The target is a DUF4258 domain-containing protein.

Target sequence (its residues take no prefix): MIVESIRLRRKIKEKIETKHSITLIEIEKVLLENNPKFRKAKDCFIGMGLWKRHLTIFFNYNAKVKEAGIITAYPSSKWQIKLYKQMK

Starting antibody Fv (heavy chain H: and light chain L:, each numbered sequentially): VH: QVQLQESGPGLVKPSETLSLTCTVSGGSISSEYYNWGWIRQPPGKGLEWIGSIYYEDFTKYNPSLKSRVTISVDTSKNQFSLKMNSMTAADTAVYYCAREEIRRTEYRVSRRSLGFQYWGQGTLVTVSS VL: QSALTQPPSVSGAPGQRVAISCTGSSANSGGSSDVHWYQQLPRTAPKLLIYGNDQRPSGVPDRFSGSQSGTSASLVITGLQPEDEADYFCQSYDRSLRARVFGTGTKVTVL

Predicted complex (target, then binder):
Amino acid sequence: MIVESIRLRRKIKEKIETKHSITLIEIEKVLLENNPKFRKAKDCFIGMGLWKRHLTIFFNYNAKVKEAGIITAYPSSKWQIKLYKQMK
Amino acid sequence: QVQLQESGPGLVKPSETLSLTCTVSGGSISSEYYNWGWIRQPPGKGLEWIGSIYYEDFTKYNPSLKSRVTISVDTSKNQFSLKMNSMTAADTAVYYCAREEIRRTEYRVSRRSLGFQYWGQGTLVTVSS
Amino acid sequence: QSALTQPPSVSGAPGQRVAISCTGSSANSGGSSDVHWYQQLPRTAPKLLIYGNDQRPSGVPDRFSGSQSGTSASLVITGLQPEDEADYFCQSYDRSLRARVFGTGTKVTVL
């Protein structure tokens, strides 16, 4: 999967910043720059990666323009970090 | 009117470390809309991207050089710097600093840049014993 | 290191049209990739001439135009003038290297 751009709607941006102090820049560095690993979920995609801290990011993917529409993001759990290290 | 100016030694001995500084005036180096890059050009040859530093000190380097390159920023002086270890004659070049604009809004960011619009005048670095 | 391929030189008489090709490797996948063009006059820093394949910065004459198709991009200079004699470089992003890459450069000579 290739992600070329990220869209973060205002309500989601405010929620993630308030709850986890996660910004669009942090999501950008994880999903666009820092060797993210992707997994398909039932109705969305999950991106995981490390920049400053390990993040788990849920998103909708528009394959035509390769854009990730962020649903939510939070600091990864210990189990998610272990899963990330085992992924290729 | 953003202006960039390279400074540092014009002569470096083989195996030693190059240290260059780019001073930014007319704008803040701390901006999420810009990346700050180093590009070099051997005399009579083409351009080679060395690396860039992004907002909040995230760095990317040309894979061919990354083992001996460090780029850093000093926000208090509005400067960013290049350190390149183990210099050889093949590293003789004009070194440019440049500002790259990112396609970013408050709610969207793209990997697609708008190019390097502002460049320093360049500084020649000669590697010779 | 990977480079974008350009012809080493092109020439034209004043008033003529010249075109410079910029051919990428496999790095330009995903439907389209942005190509930027720089003009470098003798002993000066590069100047951004075209960005995003076909956009002109303020102050660049409309006789300069860019286009992109597949793995190839083109810079066209119409109405060639003596001051257009310079080196021209394309630049893009290589996804496999995760690096900015410049073209090999083209010297434009005005006859």

The structures and outcomes here all come from computer prediction, and no binding has been measured.

## Mutant 1: H:E56I and H:R111D

H:Glu56 lies against target Trp51 and forms a salt bridge with Lys52. H:Arg111, in CDR-H3, pairs with Glu4 through both backbone and charge, and also touches Val3 and Leu32. Might swapping both be expected to make binding poorer?

Yes, far poorer, and the model cannot place the antibody with confidence. Both salt bridges lose their charge pairing, and aspartate could repel Glu4, but either swap might be responsible. The starting design remains the baseline.

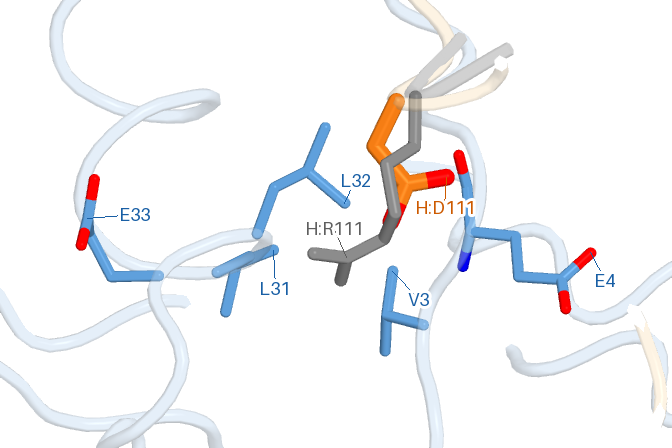
H:R111D near target Val3, Glu4, Leu32 and Glu33, with the old side chain gray, the new one orange and target residues blue. Throughout, dashed lines are the polar contacts of just the one model drawn; the text goes by what most predictions agree on, which may be fewer bonds.

## Mutant 2: L:R95Y

L:Arg95, in CDR-L3, rests on Ile2 and forms a salt bridge with Glu4. With tyrosine there, is predicted binding stronger or weaker?

Stronger. L:Tyr95 lies against both Ile2 and Glu4 and hydrogen-bonds to the latter. A broad ring with a polar tip probably suits this mixed greasy and acidic patch better than a flexible cation. L:R95Y joins the baseline.

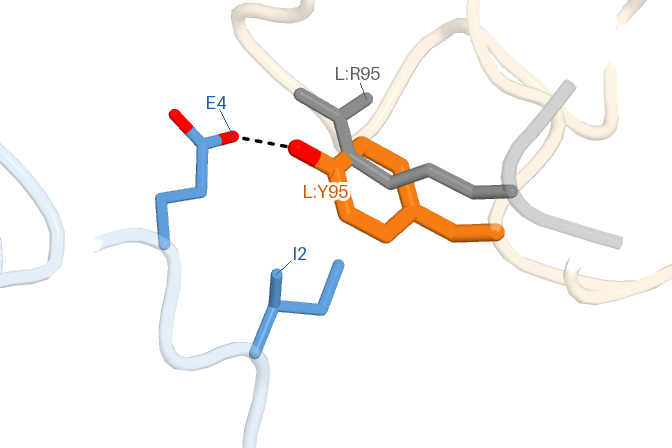
L:R95Y beside target Ile2 and Glu4.

## Mutant 3: H:K60N

H:Lys60, in CDR-H2, donates a hydrogen bond to the backbone of Glu33. Is asparagine a predicted upgrade over the baseline?

No, it is a large downgrade. H:Asn60 still hydrogen-bonds to Glu33, but H:Tyr54 loses its packing on that residue. Even easing the like-charge encounter between H:Arg104 and Lys29 does not compensate. Lysine's particular reach and charge may help seat the loop, so it stays.

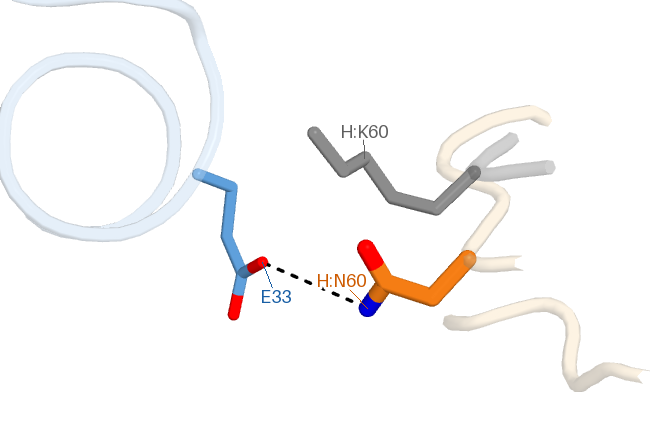
H:K60N beside target Glu33.

## Mutant 4: L:S32P

L:Ser32, in CDR-L1, hydrogen-bonds to Glu4. What would you expect of binding with proline in its place?

Expect roughly no change. L:Pro32 makes no lasting contact with the target, which suggests the serine's bond is dispensable, perhaps because other residues also hold Glu4. The baseline keeps serine.

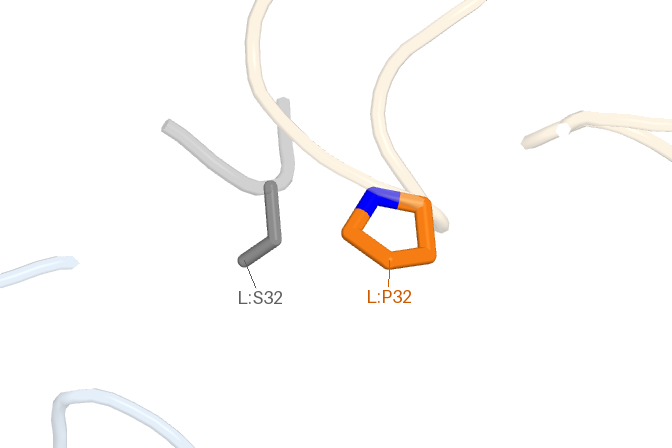
L:S32P, with the old binder overlaid on the new pose and no target residue near enough to draw.

## Mutant 5: H:E32D and H:K60R

H:Glu32, in CDR-H1, leans on Ile25, while H:Lys60 bonds to the Glu33 backbone. Do these charge-preserving swaps strengthen the predicted hold?

No, it becomes much weaker. H:Arg60 gains a salt bridge with Glu33, and H:Arg111 gains one with Glu28. However, H:Asp32 only grazes Ile25, H:Tyr55 leaves it, and H:Phe58 comes off Lys29 and Trp51. The lost packing seems to outweigh the new charge pairs, though neither swap is isolated. Both are dropped.

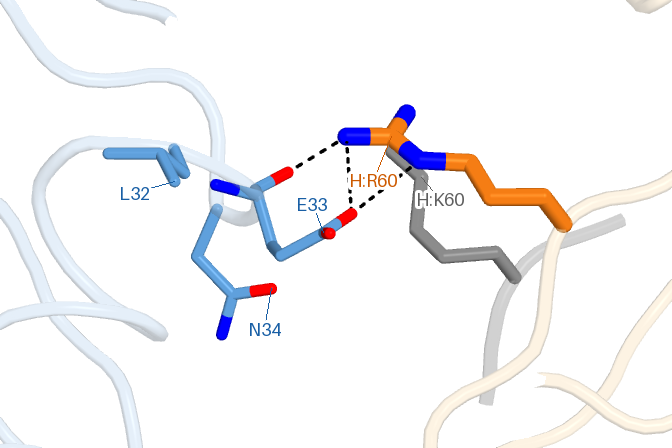
H:K60R near target Leu32, Glu33 and Asn34.

## Mutant 6: H:E32S and H:R112K

H:Glu32 sits against Ile25, and H:Arg112, in CDR-H3, forms a salt bridge with Glu4. Might this mutant be expected to bind more poorly?

Yes, poorer binding is expected. H:Ser32 and H:Lys112 each only brush their former partners, although H:Glu106 settles against Lys13. Serine may be too short, and lysine may be a poor substitute for arginine's broad charged tip. The baseline stands.

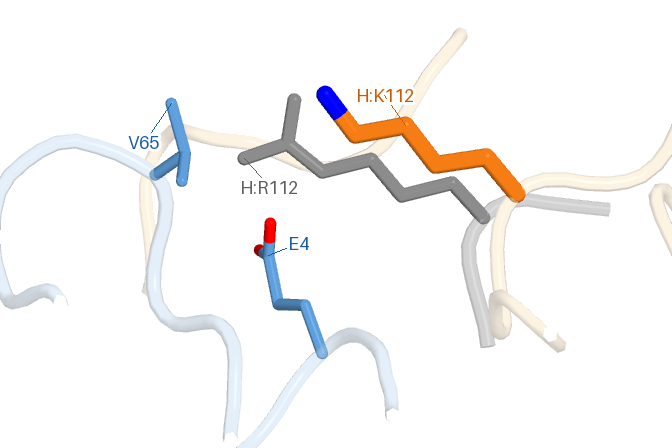
H:R112K near target Glu4 and Val65.

## Mutant 7: H:S110D and L:R98K

In the baseline, H:Ser110 skims Glu4, Ser5 and Leu32, and L:Arg98 skims Asn35 and Pro36. Does the prediction for this pair come out stronger or weaker?

Stronger. H:Asp110 nestles against Ser5, and L:Lys98 hydrogen-bonds to Asn35. Nearby, H:Arg108 moves away from the like-charged Arg7 and bonds to Ser5, while L:Ser32 adds a backbone hydrogen bond to Glu4. Firmer contacts and less repulsion plausibly explain the gain, which belongs to the pair. Both swaps are carried forward.

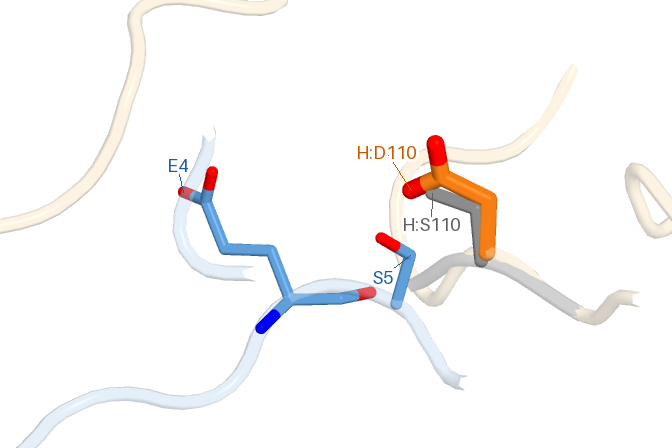
H:S110D beside target Glu4 and Ser5.

## Mutant 8: L:R100A

L:Arg100, in CDR-L3, has no consistent contact with the target. Is trimming it to alanine an upgrade for predicted binding?

No, it is a downgrade. Alanine makes no steady contact either, but CDR-H2 loosens: H:Tyr54 and H:Lys60 lose contacts with Glu33, and H:Phe58 leaves Trp51. L:Lys98 does pick up the Glu33 backbone. The arginine may support neighboring loops indirectly, and it is retained.

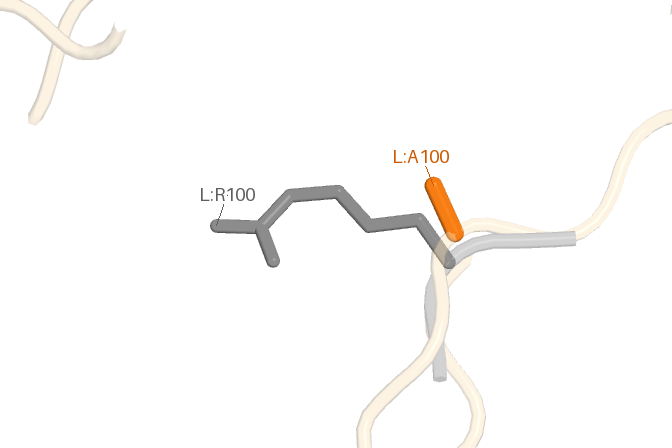
L:R100A, with no target residue close enough to show.

## Mutant 9: H:Y107R and L:S32K

H:Tyr107, in CDR-H3, pairs its backbone with Leu8 and lays its ring against Arg10 and Lys13. L:Ser32 hydrogen-bonds to Glu4. What would you expect from making both positions basic?

Expect much weaker binding. H:Arg107 keeps the backbone bond but loses Lys13 and brings its positive charge up against Arg10. L:Lys32 scarcely reaches Glu4 or Lys64, and H:Asp110 now sits near the like-charged Glu4. Since proline is tolerated at L:32, repulsion at H:107 is the likelier cause, though it is not tested alone. Neither swap is kept.

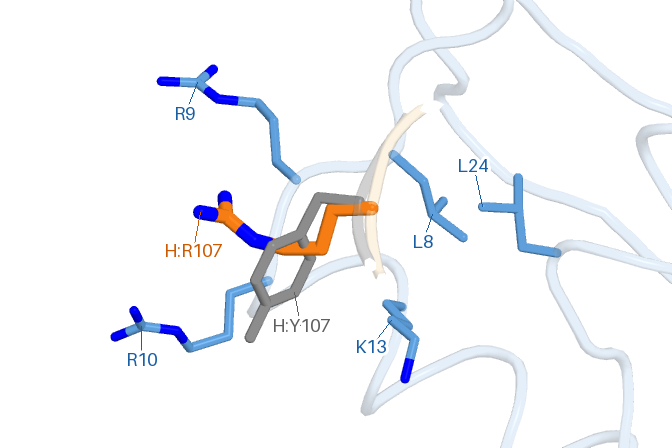
H:Y107R near target Leu8, Arg10 and Lys13.

## Mutant 10: H:R108H and H:S113T

H:Arg108 hydrogen-bonds to Ser5 and forms a salt bridge with Glu67, while H:Ser113 has no regular target partner. Do these CDR-H3 swaps strengthen the modelled hold?

Yes, they do. H:His108 lies against Ile6 and Arg7 and hydrogen-bonds to Glu67, and H:Glu32 regains its packing on Ile25. A mostly neutral ring probably fits beside Arg7 more comfortably than another arginine. H:Thr113 has no steady contact, though it could influence the loop's shape. Both enter the baseline.

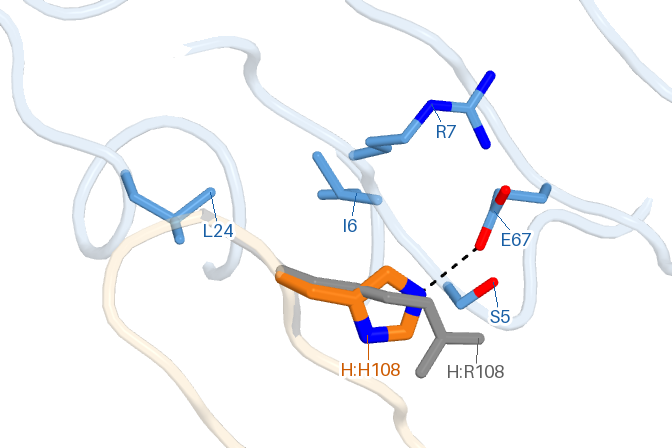
H:R108H near target Ser5, Ile6, Arg7 and Glu67.

## Mutant 11: H:Y107W and H:R111M

H:Tyr107 covers Leu8, Arg10 and Lys13. H:Arg111 pairs with the Glu4 backbone, bonds to and rests on Leu32, and now forms a salt bridge with Glu33. Might these more hydrophobic replacements be expected to bind more poorly?

Yes, much more poorly. The backbone bonds to Leu8 and Glu4 survive, but H:Trp107 loses its packing on Leu8, and H:Met111 lies against Glu4, giving up Leu32 and Glu33. A new bond from H:Tyr54 to Glu33 does not rescue it. Losing arginine's link between target strand and helix is a plausible cause, although tryptophan may contribute. The baseline is unchanged.

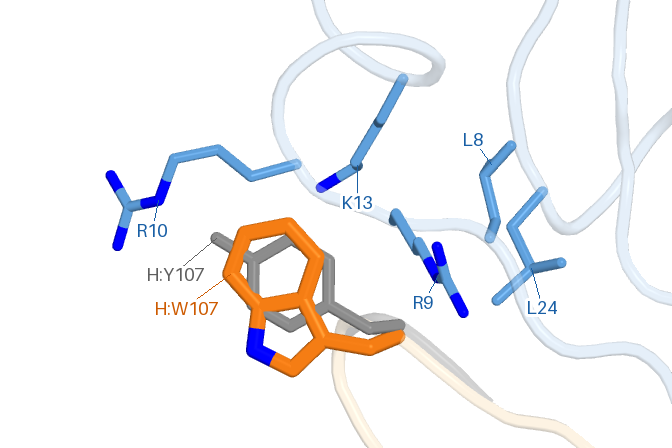
H:Y107W near target Leu8, Arg10 and Lys13.

## Mutant 12: H:Y54W and H:V109W

H:Tyr54 rests on Lys29 and Glu33. H:Val109 pairs its backbone with Ile6 and tucks among Ile6, Leu24 and Glu28. With tryptophan at both sites, is computed binding stronger or weaker?

Far weaker, and no reliable binding arrangement emerges. Tryptophan may simply be too large for the space valine occupies between strand and helix, but crowding at H:54 cannot be excluded. Both swaps are discarded.

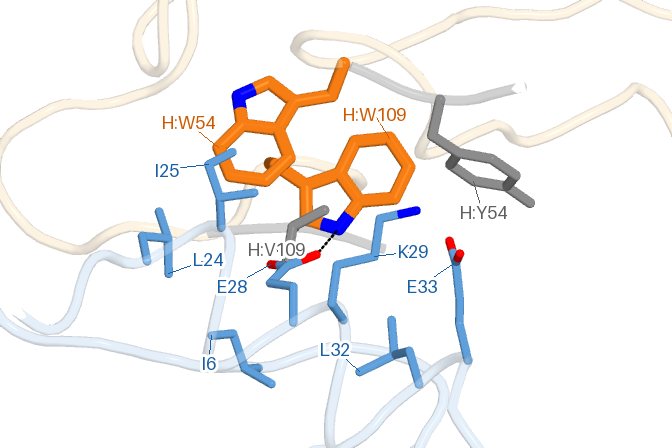
H:V109W and H:Y54W near target Ile6, Leu24, Glu28, Lys29 and Glu33.

## Mutant 13: H:K60N and L:G30I

H:Lys60 now forms a salt bridge with Glu33, and L:Gly30, in CDR-L1, lies just within reach of Ile2 and Lys66. Is this combination a predicted upgrade?

No, it is a steep downgrade. H:Asn60 hardly meets Glu33, and L:Ile30 finds no stable partner. Packing on Ile25, Trp51 and Leu8 also slips. H:K60N alone has a similarly large effect on the earlier baseline, so it is probably enough to explain this one. Neither swap is adopted.

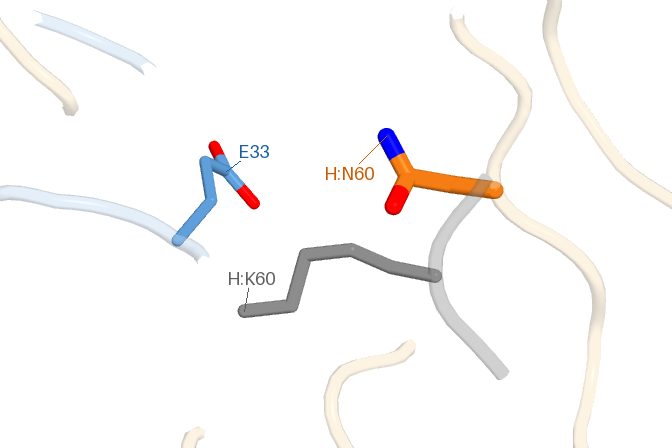
H:K60N near target Glu33.

## Mutant 14: H:T105S and H:D110S

H:Thr105, in CDR-H3, lightly touches Leu24, and H:Asp110 sits against Ser5. What would you expect with serine at both positions?

Expect weaker binding. H:Ser105 still skims Leu24, and H:Ser110 bonds to the Glu4 backbone. H:Arg111 shifts toward Val3 and Glu4 and loses its salt bridge with Glu33, while H:Arg112 and L:Ser32 each loosen on Glu4. Aspartate may help organize this loop, but the threonine swap clouds that reading. The baseline holds.

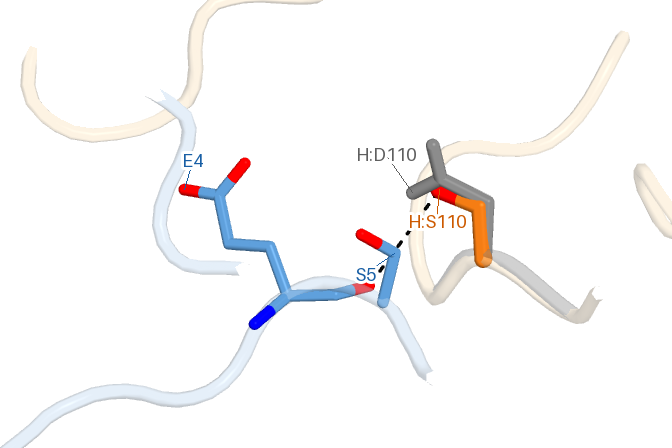
H:D110S beside target Glu4 and Ser5.

## Mutant 15: L:G30D and L:D34E

L:Gly30 is in faint contact with Ile2 and Lys66, and L:Asp34 has no lasting target contact. Do these CDR-L1 swaps strengthen the predicted hold?

No, it weakens. L:Asp30 forms a salt bridge with Lys66, while L:Glu34 stays unengaged. Meanwhile, H:Arg111 loses its bridge to Glu33, L:Ser32 loses its backbone bond to Glu4, and H:Asp110 comes near Glu4's negative charge. The peripheral gain seems to cost central contacts. Both swaps are left out.

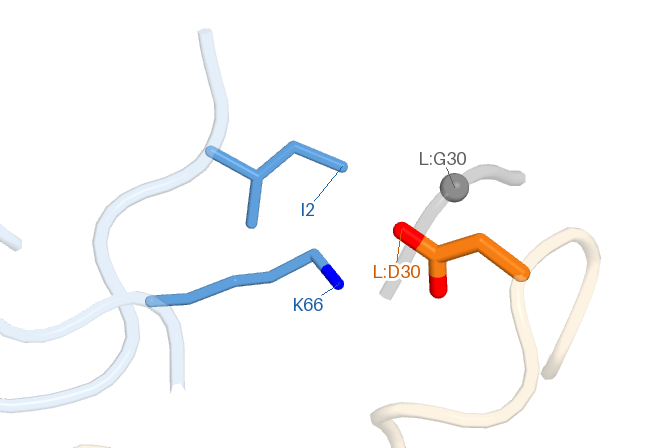
L:G30D near target Ile2 and Lys66.

## Mutant 16: H:T105S and L:G30D

H:Thr105 brushes Leu24, and L:Gly30 brushes Ile2 and Lys66. Might this pairing be expected to bind more poorly?

Yes, poorer binding is predicted. H:Ser105 and L:Asp30 make only glancing contact with Leu24 and Lys66, respectively. Again, H:Arg111 loses its bridge to Glu33 and L:Ser32 its backbone bond to Glu4. Those recurring losses may matter, but the contacts do not reveal which swap causes them. The baseline stays.

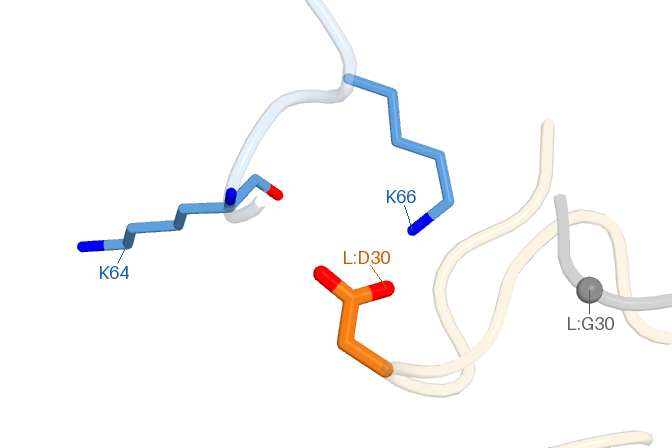
L:G30D near target Lys64 and Lys66, with the old binder overlaid on the new pose.

## The resulting design

The best design is mutant 10, carrying L:R95Y, H:S110D, L:R98K, H:R108H and H:S113T. It is predicted to bind far better than the starting antibody, with a confidently modelled interface.

Its sequence: VH: QVQLQESGPGLVKPSETLSLTCTVSGGSISSEYYNWGWIRQPPGKGLEWIGSIYYEDFTKYNPSLKSRVTISVDTSKNQFSLKMNSMTAADTAVYYCAREEIRRTEYHVDRRTLGFQYWGQGTLVTVSS VL: QSALTQPPSVSGAPGQRVAISCTGSSANSGGSSDVHWYQQLPRTAPKLLIYGNDQRPSGVPDRFSGSQSGTSASLVITGLQPEDEADYFCQSYDYSLKARVFGTGTKVTVL

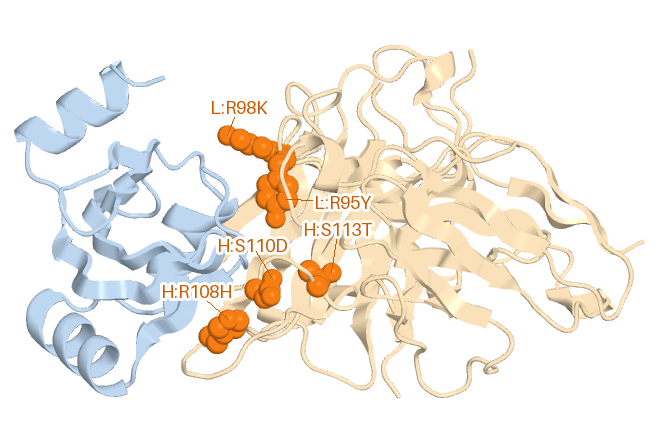
The final complex, with the target pale blue, the binder pale orange and side chains that differ from the start as orange spheres.

## What the target wants

The predictions favor a CDR-H3 that runs along the target's N-terminal strand, with H:107, H:109 and H:111 pairing backbones with Leu8, Ile6 and Glu4. They support tyrosine at H:107 against Arg10 and Lys13, a compact hydrophobe at H:109, and arginines at H:111 and H:112 for Glu33 and Glu4. Histidine at H:108, aspartate at H:110 and lysine at L:98 also appear favorable, though each comes from a paired swap.

The clearest single-swap preferences are tyrosine at L:95 over Ile2 and Glu4, lysine at H:60 facing Glu33, and arginine at L:100 despite its lack of direct contact. The favored designs also keep H:Tyr54, H:Tyr55 and H:Phe58 against the surface formed by Ile25, Lys29, Glu33 and Trp51, with H:Glu56, H:Arg104 and H:Glu106 pairing with Lys52, Glu28 and Lys13. L:32 appears more tolerant.

The predictions argue against positive charge beside Arg10, extra bulk in snug sites, shorter side chains at H:32 or H:60, and new salt bridges gained at the expense of established contacts.